The target is a bacterial orotate phosphoribosyltransferase.

Target sequence: MSAETSRSELAKQIFEASSLTGEFVLRSGQVSHQYFDKYRFEGKPEILRPLAKEMASLLPAGTEIVAGLELGGVPLVTAISLETGLPAAFIRKEAKTYGTCKAIEGQDVGGRKVTFIEDVITTGGAVSDAYKLATEEGALVLAVVCALWRGDGDPAIASEPSLPVFPAFRREDLVG

Starting minibinder: QRIYRIVLDPRPGERIPGAEVIRSLRELGEESAEAALAIRKKLFALAAAGQIEITFTDEDRAELRRLLRELRAQ

Predicted complex (target, then binder):
């Protein structure tokens, strides 16, 4: 089976698992008959395993640590770590109010080349926060690999310096 | 210092030992922690982009963690 056929089947599976029809009451009180639940694809091993393989193929050369952002990045980074043998780190999505000792768990990242793992990027705010934290710890952050880019324009995180984003899928890949 | 020249005029593929970076940043931090952190940020961005290579040993990584903690405490 060709890699192209597997990628096309995976995109269809993600769309079918994550797109829900029915009657959903939104926080606004409005009724919607469509809903996208990203966690439904992460919870299916028949999707997670091949998705992790696809995402692993996008890692920049020289990646030493894969770092998953809480929460959706954690299952993905774990699966990618198992696929590649690379050690995994886990980045908390902490508010400033509690000031815990560590925001980056699992690995010391100082002086190491780190690629971030995320499930869905829409605005990139969480990635920007994680980038700042990892940089303060001395990490050499190479890029972000994500399952789905839903942002505007070309995939990148608007930071200083700009951080490249390599998506496994874009919104248009999931029209099905 | 070499780190200043690298920040201003990086040469493709240039390599610098992590120990030299740490020593230079510590010296700068004695004058200004703020300046040392700013230069560190620029150097590490160049390395992450692949424009230069900084070679850290495990000992260097431990020392880097201590240095960054000291600089942030000021």
């Amino acid at each position: 089976m060709s890699a192209e056929t597997s990628r096309s089947e995976l995109a269809k599976q993600i769309f079918e698992a994550s797109s829900l029809t029915g009657e959903f009451v939104l926080r606004s009180g409005q009724v919607s008959h469509q809903y996208f639940d990203k966690y439904r694809f992460e919870g299916k091993p028949e999707i997670l395993r091949p998705l992790a393989k696809e995402m692993a193929s996008l890692l920049p050369a020289g990646t030493e640590i894969v770092a998953g952002l809480e929460l959706g990045g954690v299952p993905l980074v774990t699966a990618i770590s198992l696929e590649t043998g690379l050690p995994a780190a886990f980045i908390r999505k902490e508010a400033k109010t509690y000031g815990t000792c560590k925001a980056i768990e699992g690995q010391d990242v100082g002086g190491r080349k780190v690629t971030f793992i995320e499930d869905v990027i829409t605005t990139g705010g969480a990635v920007s926060d994680a980038y700042k934290l990892a940089t303060e710890e001395g990490a050499l952050v190479l890029a972000v690999v994500c399952a789905l880019w839903r942002g505007d324009g070309d995939p990148a995180i608007a930071s200083e310096p700009s951080l490249p984003v390599f998506p496994a899928f874009r919104r248009e890949d999931l029209v099905g | 210092q070499r780190i200043y020249r690298i920040v201003l005029d990086p040469r493709p593929g240039e390599r610098i030992p992590g120990a030299e970076v740490i020593r230079s940043l510590r010296e700068l931090g004695e004058e200004s922690a703020e300046a040392a952190l700013a230069i560190r940020k620029k150097l590490f961005a160049l390395a992450a982009a692949g424009q230069i290579e900084i070679t850290f040993t495990d000992e260097d990584r431990a020392e880097l963690r201590r240095l960054l903690r000291e600089l942030r405490a000021q």

Nothing here was measured in an experiment; all structures and binding effects are computational predictions.

## Step 1: Arg40 to Gln

Binder Arg40, in helix 3, rests against target Thr135 and hydrogen-bonds to its backbone. Once Gln is introduced, the predicted interaction strengthens, and the mutation is kept. Gln40 preserves the hydrogen bond while binder Lys41 takes over the packing, so arginine's length and charge seem unnecessary.

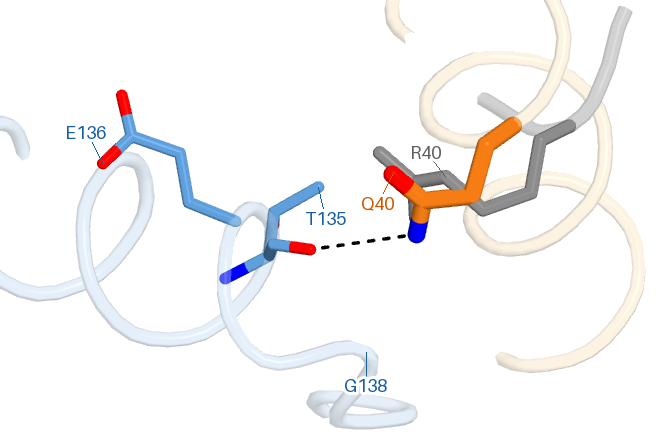
Arg40 to Gln beside target Thr135, Glu136 and Gly138, with the old side chain gray, the new one orange and target residues blue. Here and below, any dashes link polar atoms that lie close in one sampled model; the text follows the consensus of the predictions, so the two can differ.

## Step 2: Lys41 to Ile

Binder Lys41 now leans on target Thr135. Ile41 versus the best design so far is roughly a tie in predicted binding, so Lys stays. Ile touches target Thr135 and Glu136, and binder Arg61 gains a hydrogen bond to the backbone of target Gly111, without evident benefit.

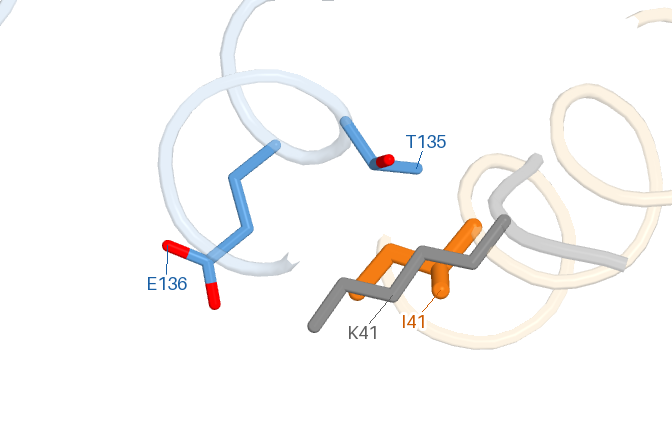
Lys41 to Ile beside target Thr135 and Glu136.

## Step 3: Ala48 to Tyr

Binder Ala48, further along helix 3, sits against target Leu140. If we introduce Tyr, we see much looser predicted binding, so Ala stays. The variant cannot be placed reliably on the target, probably because the ring needs more room than this spot offers.

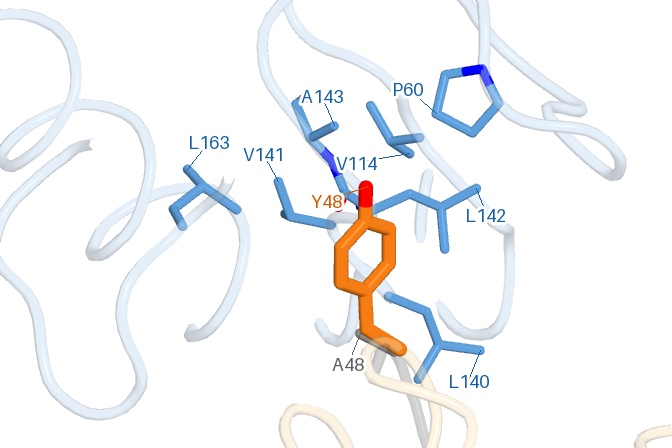
Ala48 to Tyr, overlaid on the earlier pose, near target Leu140, Val141 and Leu142.

## Step 4: Leu68 to Ile

Binder Leu68, in helix 4, only grazes target Glu136, Glu137 and Gly138. With Ile, predicted binding weakens sharply, and Leu is retained. No dependable bound arrangement emerges. Such light contacts don't explain the loss, though branching next to the backbone may disturb the helix or its packing.

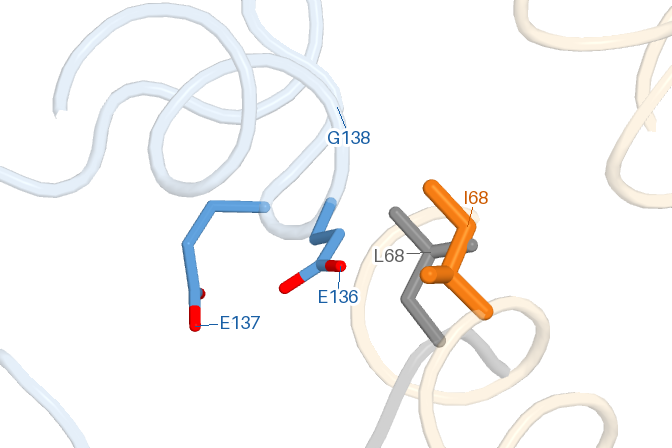
Leu68 to Ile beside target Glu136, Glu137 and Gly138.

## Step 5: Arg15 to Asn

Binder Arg15, in strand 1, has no lasting contact with the target. Once Asn is introduced, the modelled interaction strengthens, and the mutation carries forward. Asn15 makes no lasting contact either, so the interface offers no explanation.

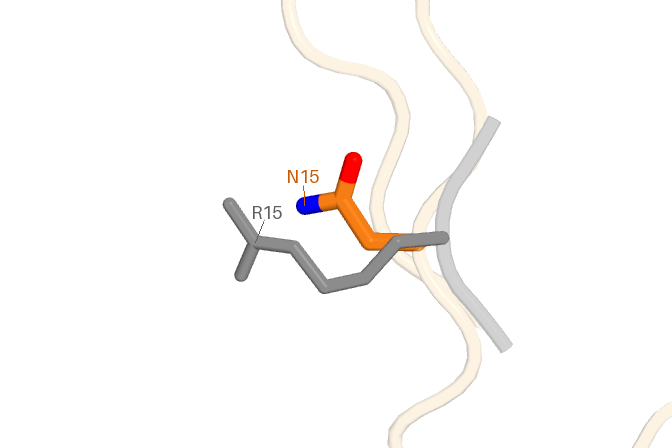
Arg15 to Asn, with no target residue near enough to draw.

## Step 6: Phe56 to Tyr, Arg61 to Gln

Binder Phe56, in a loop, lies against target Gly111. Binder Arg61, in helix 4, runs along target Gly110, Gly111 and the similarly charged Arg112. Against the double mutant, the best design so far has a large predicted advantage, so neither mutation is kept. The variant's position is uncertain, and this step cannot apportion the blame.

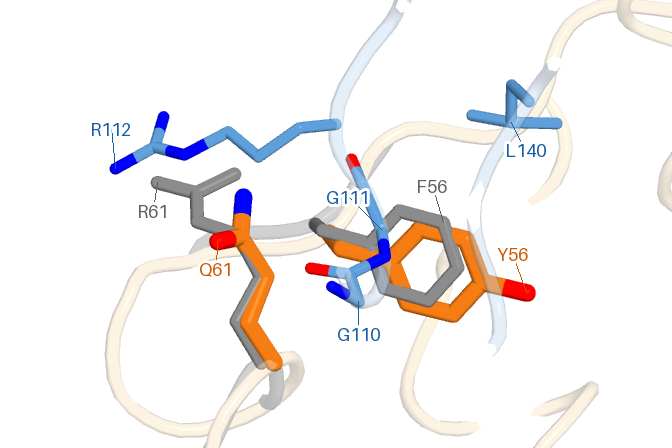
Phe56 to Tyr and Arg61 to Gln, overlaid on the earlier pose, near target Gly110, Gly111, Arg112 and Leu140.

## Step 7: Phe56 to Tyr

Here only the binder's ring against target Gly111 changes. If we introduce Tyr alone, we see far looser computed binding, so Phe stays. Again there is no trustworthy placement. The added hydroxyl is enough to do the damage, perhaps through crowding or burial without a hydrogen-bond partner. The effect of binder Gln61 remains unknown.

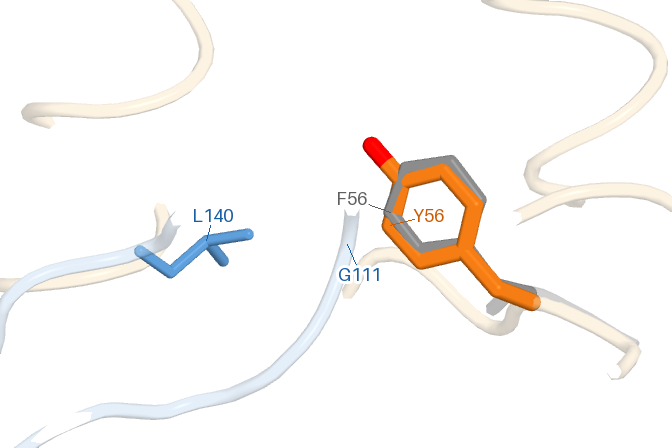
Phe56 to Tyr beside target Gly111 and Leu140.

## Step 8: Gln40 to Asn

Binder Gln40 hydrogen-bonds to the backbone of target Thr135. With Asn, predicted binding weakens greatly, and Gln is retained. The complex is no longer well defined. Asn offers the same amide on a side chain one carbon shorter, which suggests that reach matters.

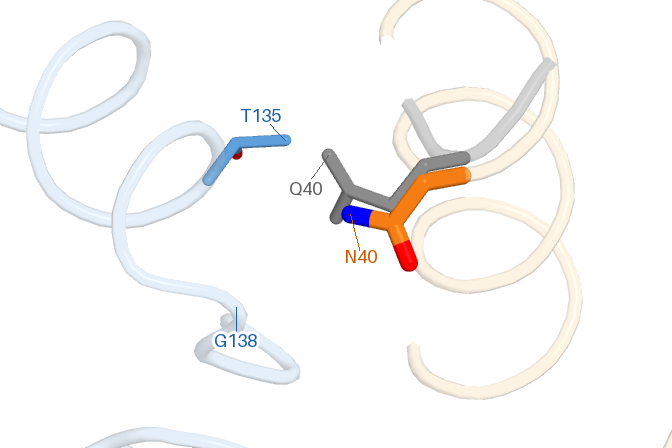
Gln40 to Asn, overlaid on the earlier pose, near target Thr135 and Gly138.

## Step 9: Ala48 to Gly

The methyl group of binder Ala48 presses on target Leu140. Once Gly is introduced, the predicted interaction strengthens greatly, making this the best design so far. Gly48 merely brushes target Leu140, Val141 and Leu142, while binder Lys41 gains packing and a salt bridge with target Glu136. Glycine usually costs helix stability, but removing the methyl may let helix 3 seat better.

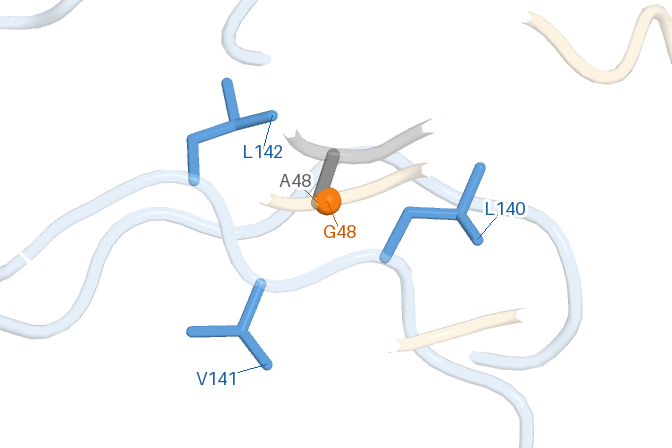
Ala48 to Gly beside target Leu140, Val141 and Leu142.

## Step 10: Lys41 to Ala

Binder Lys41 now touches target Glu136 and pairs with its charge. Ala41 versus the best design so far is about even in predicted binding, so Lys stays. Ala hardly reaches target Thr135 and Glu136. The lost salt bridge apparently contributes little, as is common when water competes for the charges.

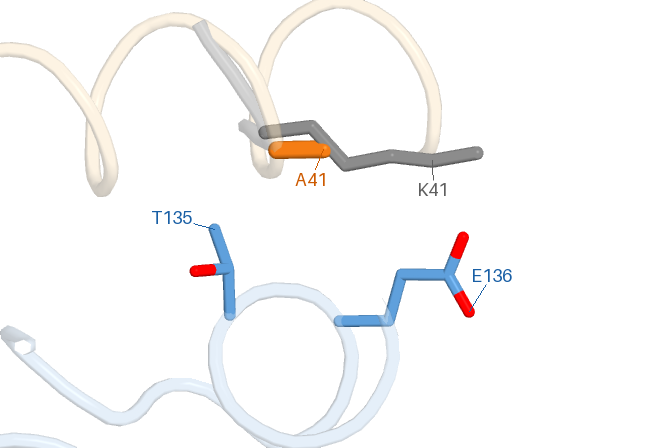
Lys41 to Ala beside target Thr135 and Glu136.

## Step 11: Lys41 to Ile

This mutation returns with binder Gly48 in place and Lys41 bridging to target Glu136. If we introduce Ile, we see essentially steady predicted binding, and it is not adopted. Ile lies against target Thr135 and Glu136, apparently an even trade for the charge pair.

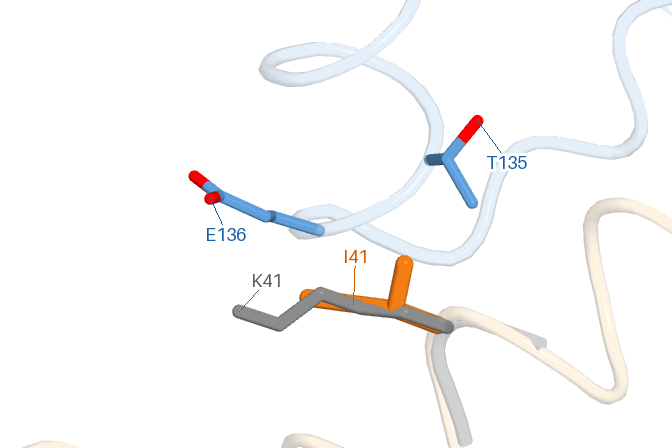
Lys41 to Ile near target Thr135 and Glu136.

## Step 12: Lys41 to Ala, Gly48 to Asp

Binder Lys41 pairs with target Glu136, and binder Gly48 skims target Leu140 through Leu142. With both mutations, modelled binding weakens drastically, and the pair is dropped. No convincing complex is found. Since Ala41 alone is neutral, Asp48 is the likely cause, putting bulk and charge against a hydrophobic stretch.

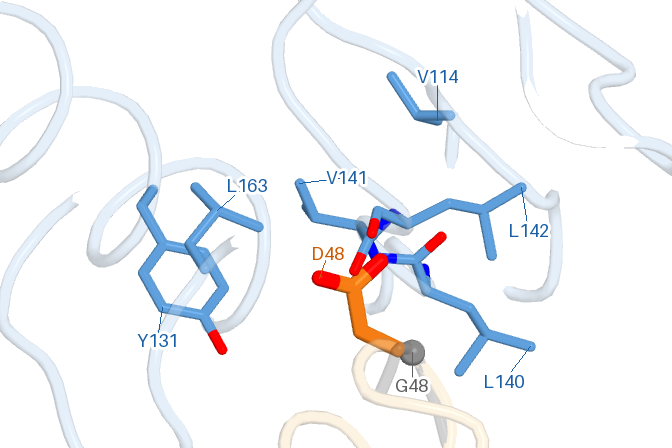
Gly48 to Asp, overlaid on the earlier pose, near target Tyr131, Leu140, Val141 and Leu142.

## Step 13: Lys41 to Tyr, Glu53 to Asp

Both binder residues form salt bridges: Lys41 with target Glu136, and Glu53, in strand 2, with target Lys113. Once the two mutations are introduced, the predicted interaction strengthens, and both are kept.

Tyr41 spreads across target Lys132, Thr135 and Glu136. Binder Asp53 has no regular target partner, and binder Ala45 loses contact with target Pro161. The ring's broad coverage of the target helix plausibly outweighs these losses, but neither mutation is tested alone.

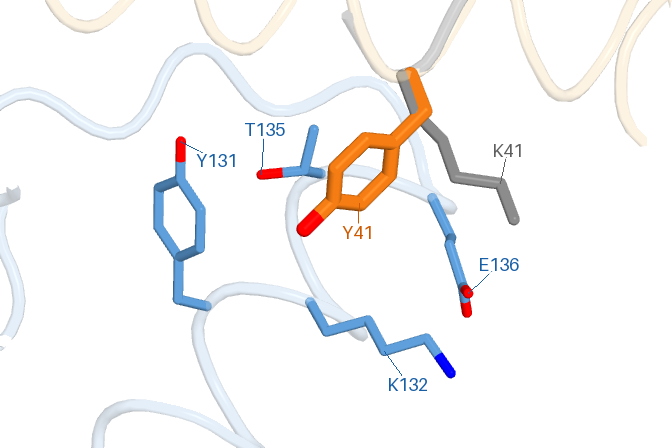
Lys41 to Tyr beside target Tyr131, Lys132, Thr135 and Glu136.

## Step 14: Arg72 to Lys

Binder Arg72, in helix 4, hydrogen-bonds to the backbone of target Glu136 and forms a salt bridge with target Glu137. Lys72 versus the best design so far is a near tie in computed binding, so Arg stays. Lys reproduces both interactions, suggesting that either positive side chain serves.

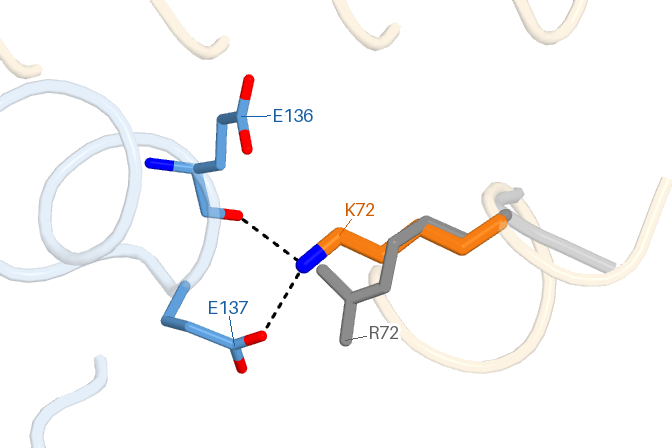
Arg72 to Lys beside target Glu136 and Glu137.

## Step 15: Ala49 to Gln

Binder Ala49, in helix 3, rests on target Pro161. If we introduce Gln, we see little change in predicted binding, and Ala remains. Gln keeps that contact and adds hydrogen bonds to the backbone of target Val141 and Leu142. These may only repay the cost of shedding water and immobilizing a flexible side chain.

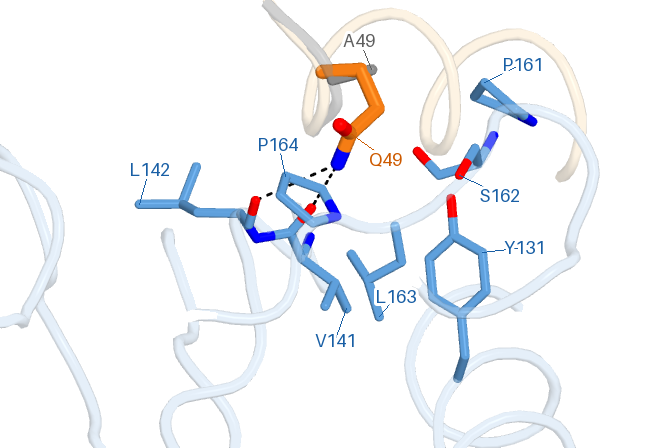
Ala49 to Gln near target Val141, Leu142 and Pro161.

## Step 16: Leu46 to Ile

Binder Leu46, also in helix 3, makes glancing contact with target Pro161. With Ile, predicted binding holds about steady, and Leu stays. The new contact is just as faint, consistent with a peripheral position.

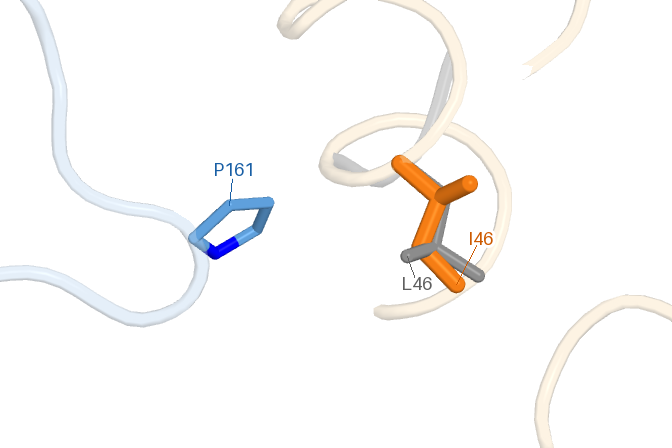
Leu46 to Ile beside target Pro161.

## Step 17: Tyr41 to Asn, Arg65 to Glu

Binder Tyr41 covers target Lys132, Thr135 and Glu136, while binder Arg65, in helix 4, forms a salt bridge with target Asp108. Once both mutations are introduced, the predicted interaction weakens severely, and neither is kept.

Asn41 scarcely reaches the target helix. Glu65 hydrogen-bonds to the backbone of target Gly110 but sets its negative charge against target Asp108, and binder Arg72 loses its bridge to target Glu137. Repulsion and lost packing could both contribute.

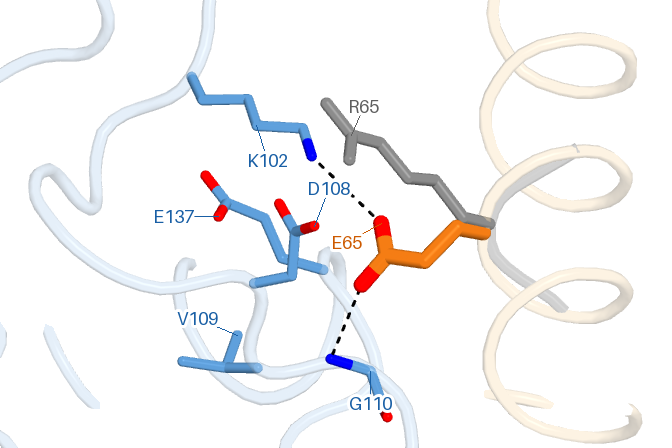
Arg65 to Glu near target Asp108, Gly110 and Glu137.

## Step 18: Gln40 to Leu, Tyr41 to Trp

Binder Gln40 bonds to the backbone of target Thr135, and binder Tyr41 lies along the same target helix. Against this pair, the predicted advantage goes heavily to the best design so far, which stands.

Leu40 cannot make the side-chain hydrogen bond and only grazes the target. Trp41 touches target Lys132 and Thr135 but no longer packs against Glu136. Binder Ala45 regains target Pro161, while binder Asp58 loses its salt bridge to target Arg112. The missing hydrogen bond is a plausible cause, though the larger ring may share responsibility.

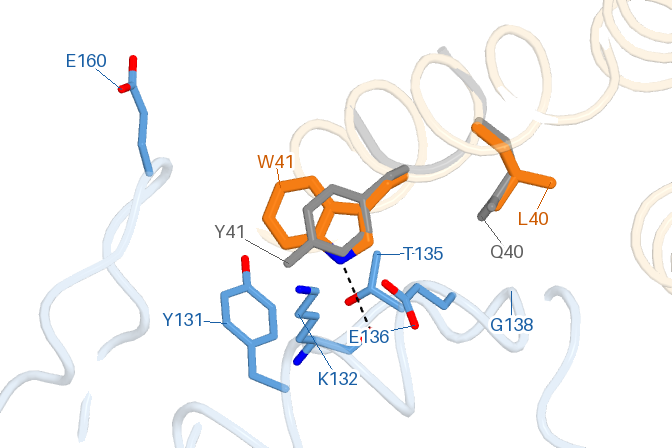
Gln40 to Leu and Tyr41 to Trp near target Lys132, Thr135 and Glu136.

## The resulting design

The best design overall is the one from step 13: QRIYRIVLDPRPGENIPGAEVIRSLRELGEESAEAALAIQYKLFALAGAGQIDITFTDEDRAELRRLLRELRAQ

It carries Arg15 to Asn, Arg40 to Gln, Lys41 to Tyr, Ala48 to Gly and Glu53 to Asp. Its interface is modelled with confidence, and its predicted binding is far better than the starting design's.

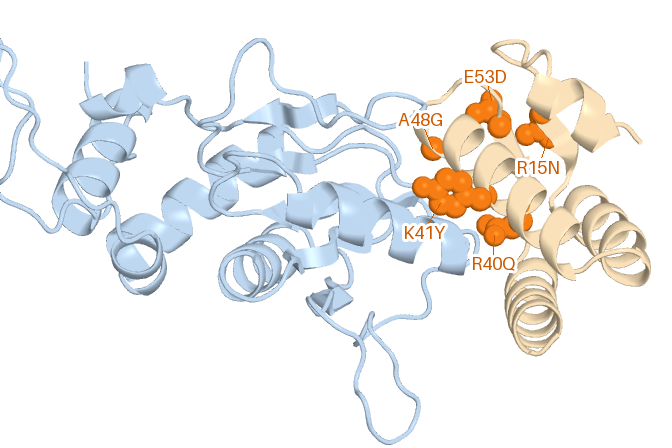
The final complex, with the target pale blue, the binder pale orange and side chains that differ from the start as orange spheres.

## What this target wants

On binder helix 3, the predictions favor a hydrogen-bond donor at position 40 that reaches the backbone of target Thr135, with Gln the best tried. They favor Gly at 48, facing target Leu140, while binder Phe44, never varied, covers target Gly138 and Leu140. Position 41 tolerates Lys, Ala or Ile, and Tyr is favored when paired with binder Asp53.

Elsewhere on the binder, they favor keeping Phe56 against target Gly111, Leu68 against target Glu137, and Arg or Lys at 72. The final model also pairs binder Asp58 with target Arg112 and binder Arg65 with target Asp108, though neither pair is tested in isolation.

The predictions argue against bulk or negative charge at 48, shortening Gln40, adding a hydroxyl at 56, Ile at 68 and, less certainly, an acid at 65. Extra contacts alone, as with Gln49, need not improve predicted binding.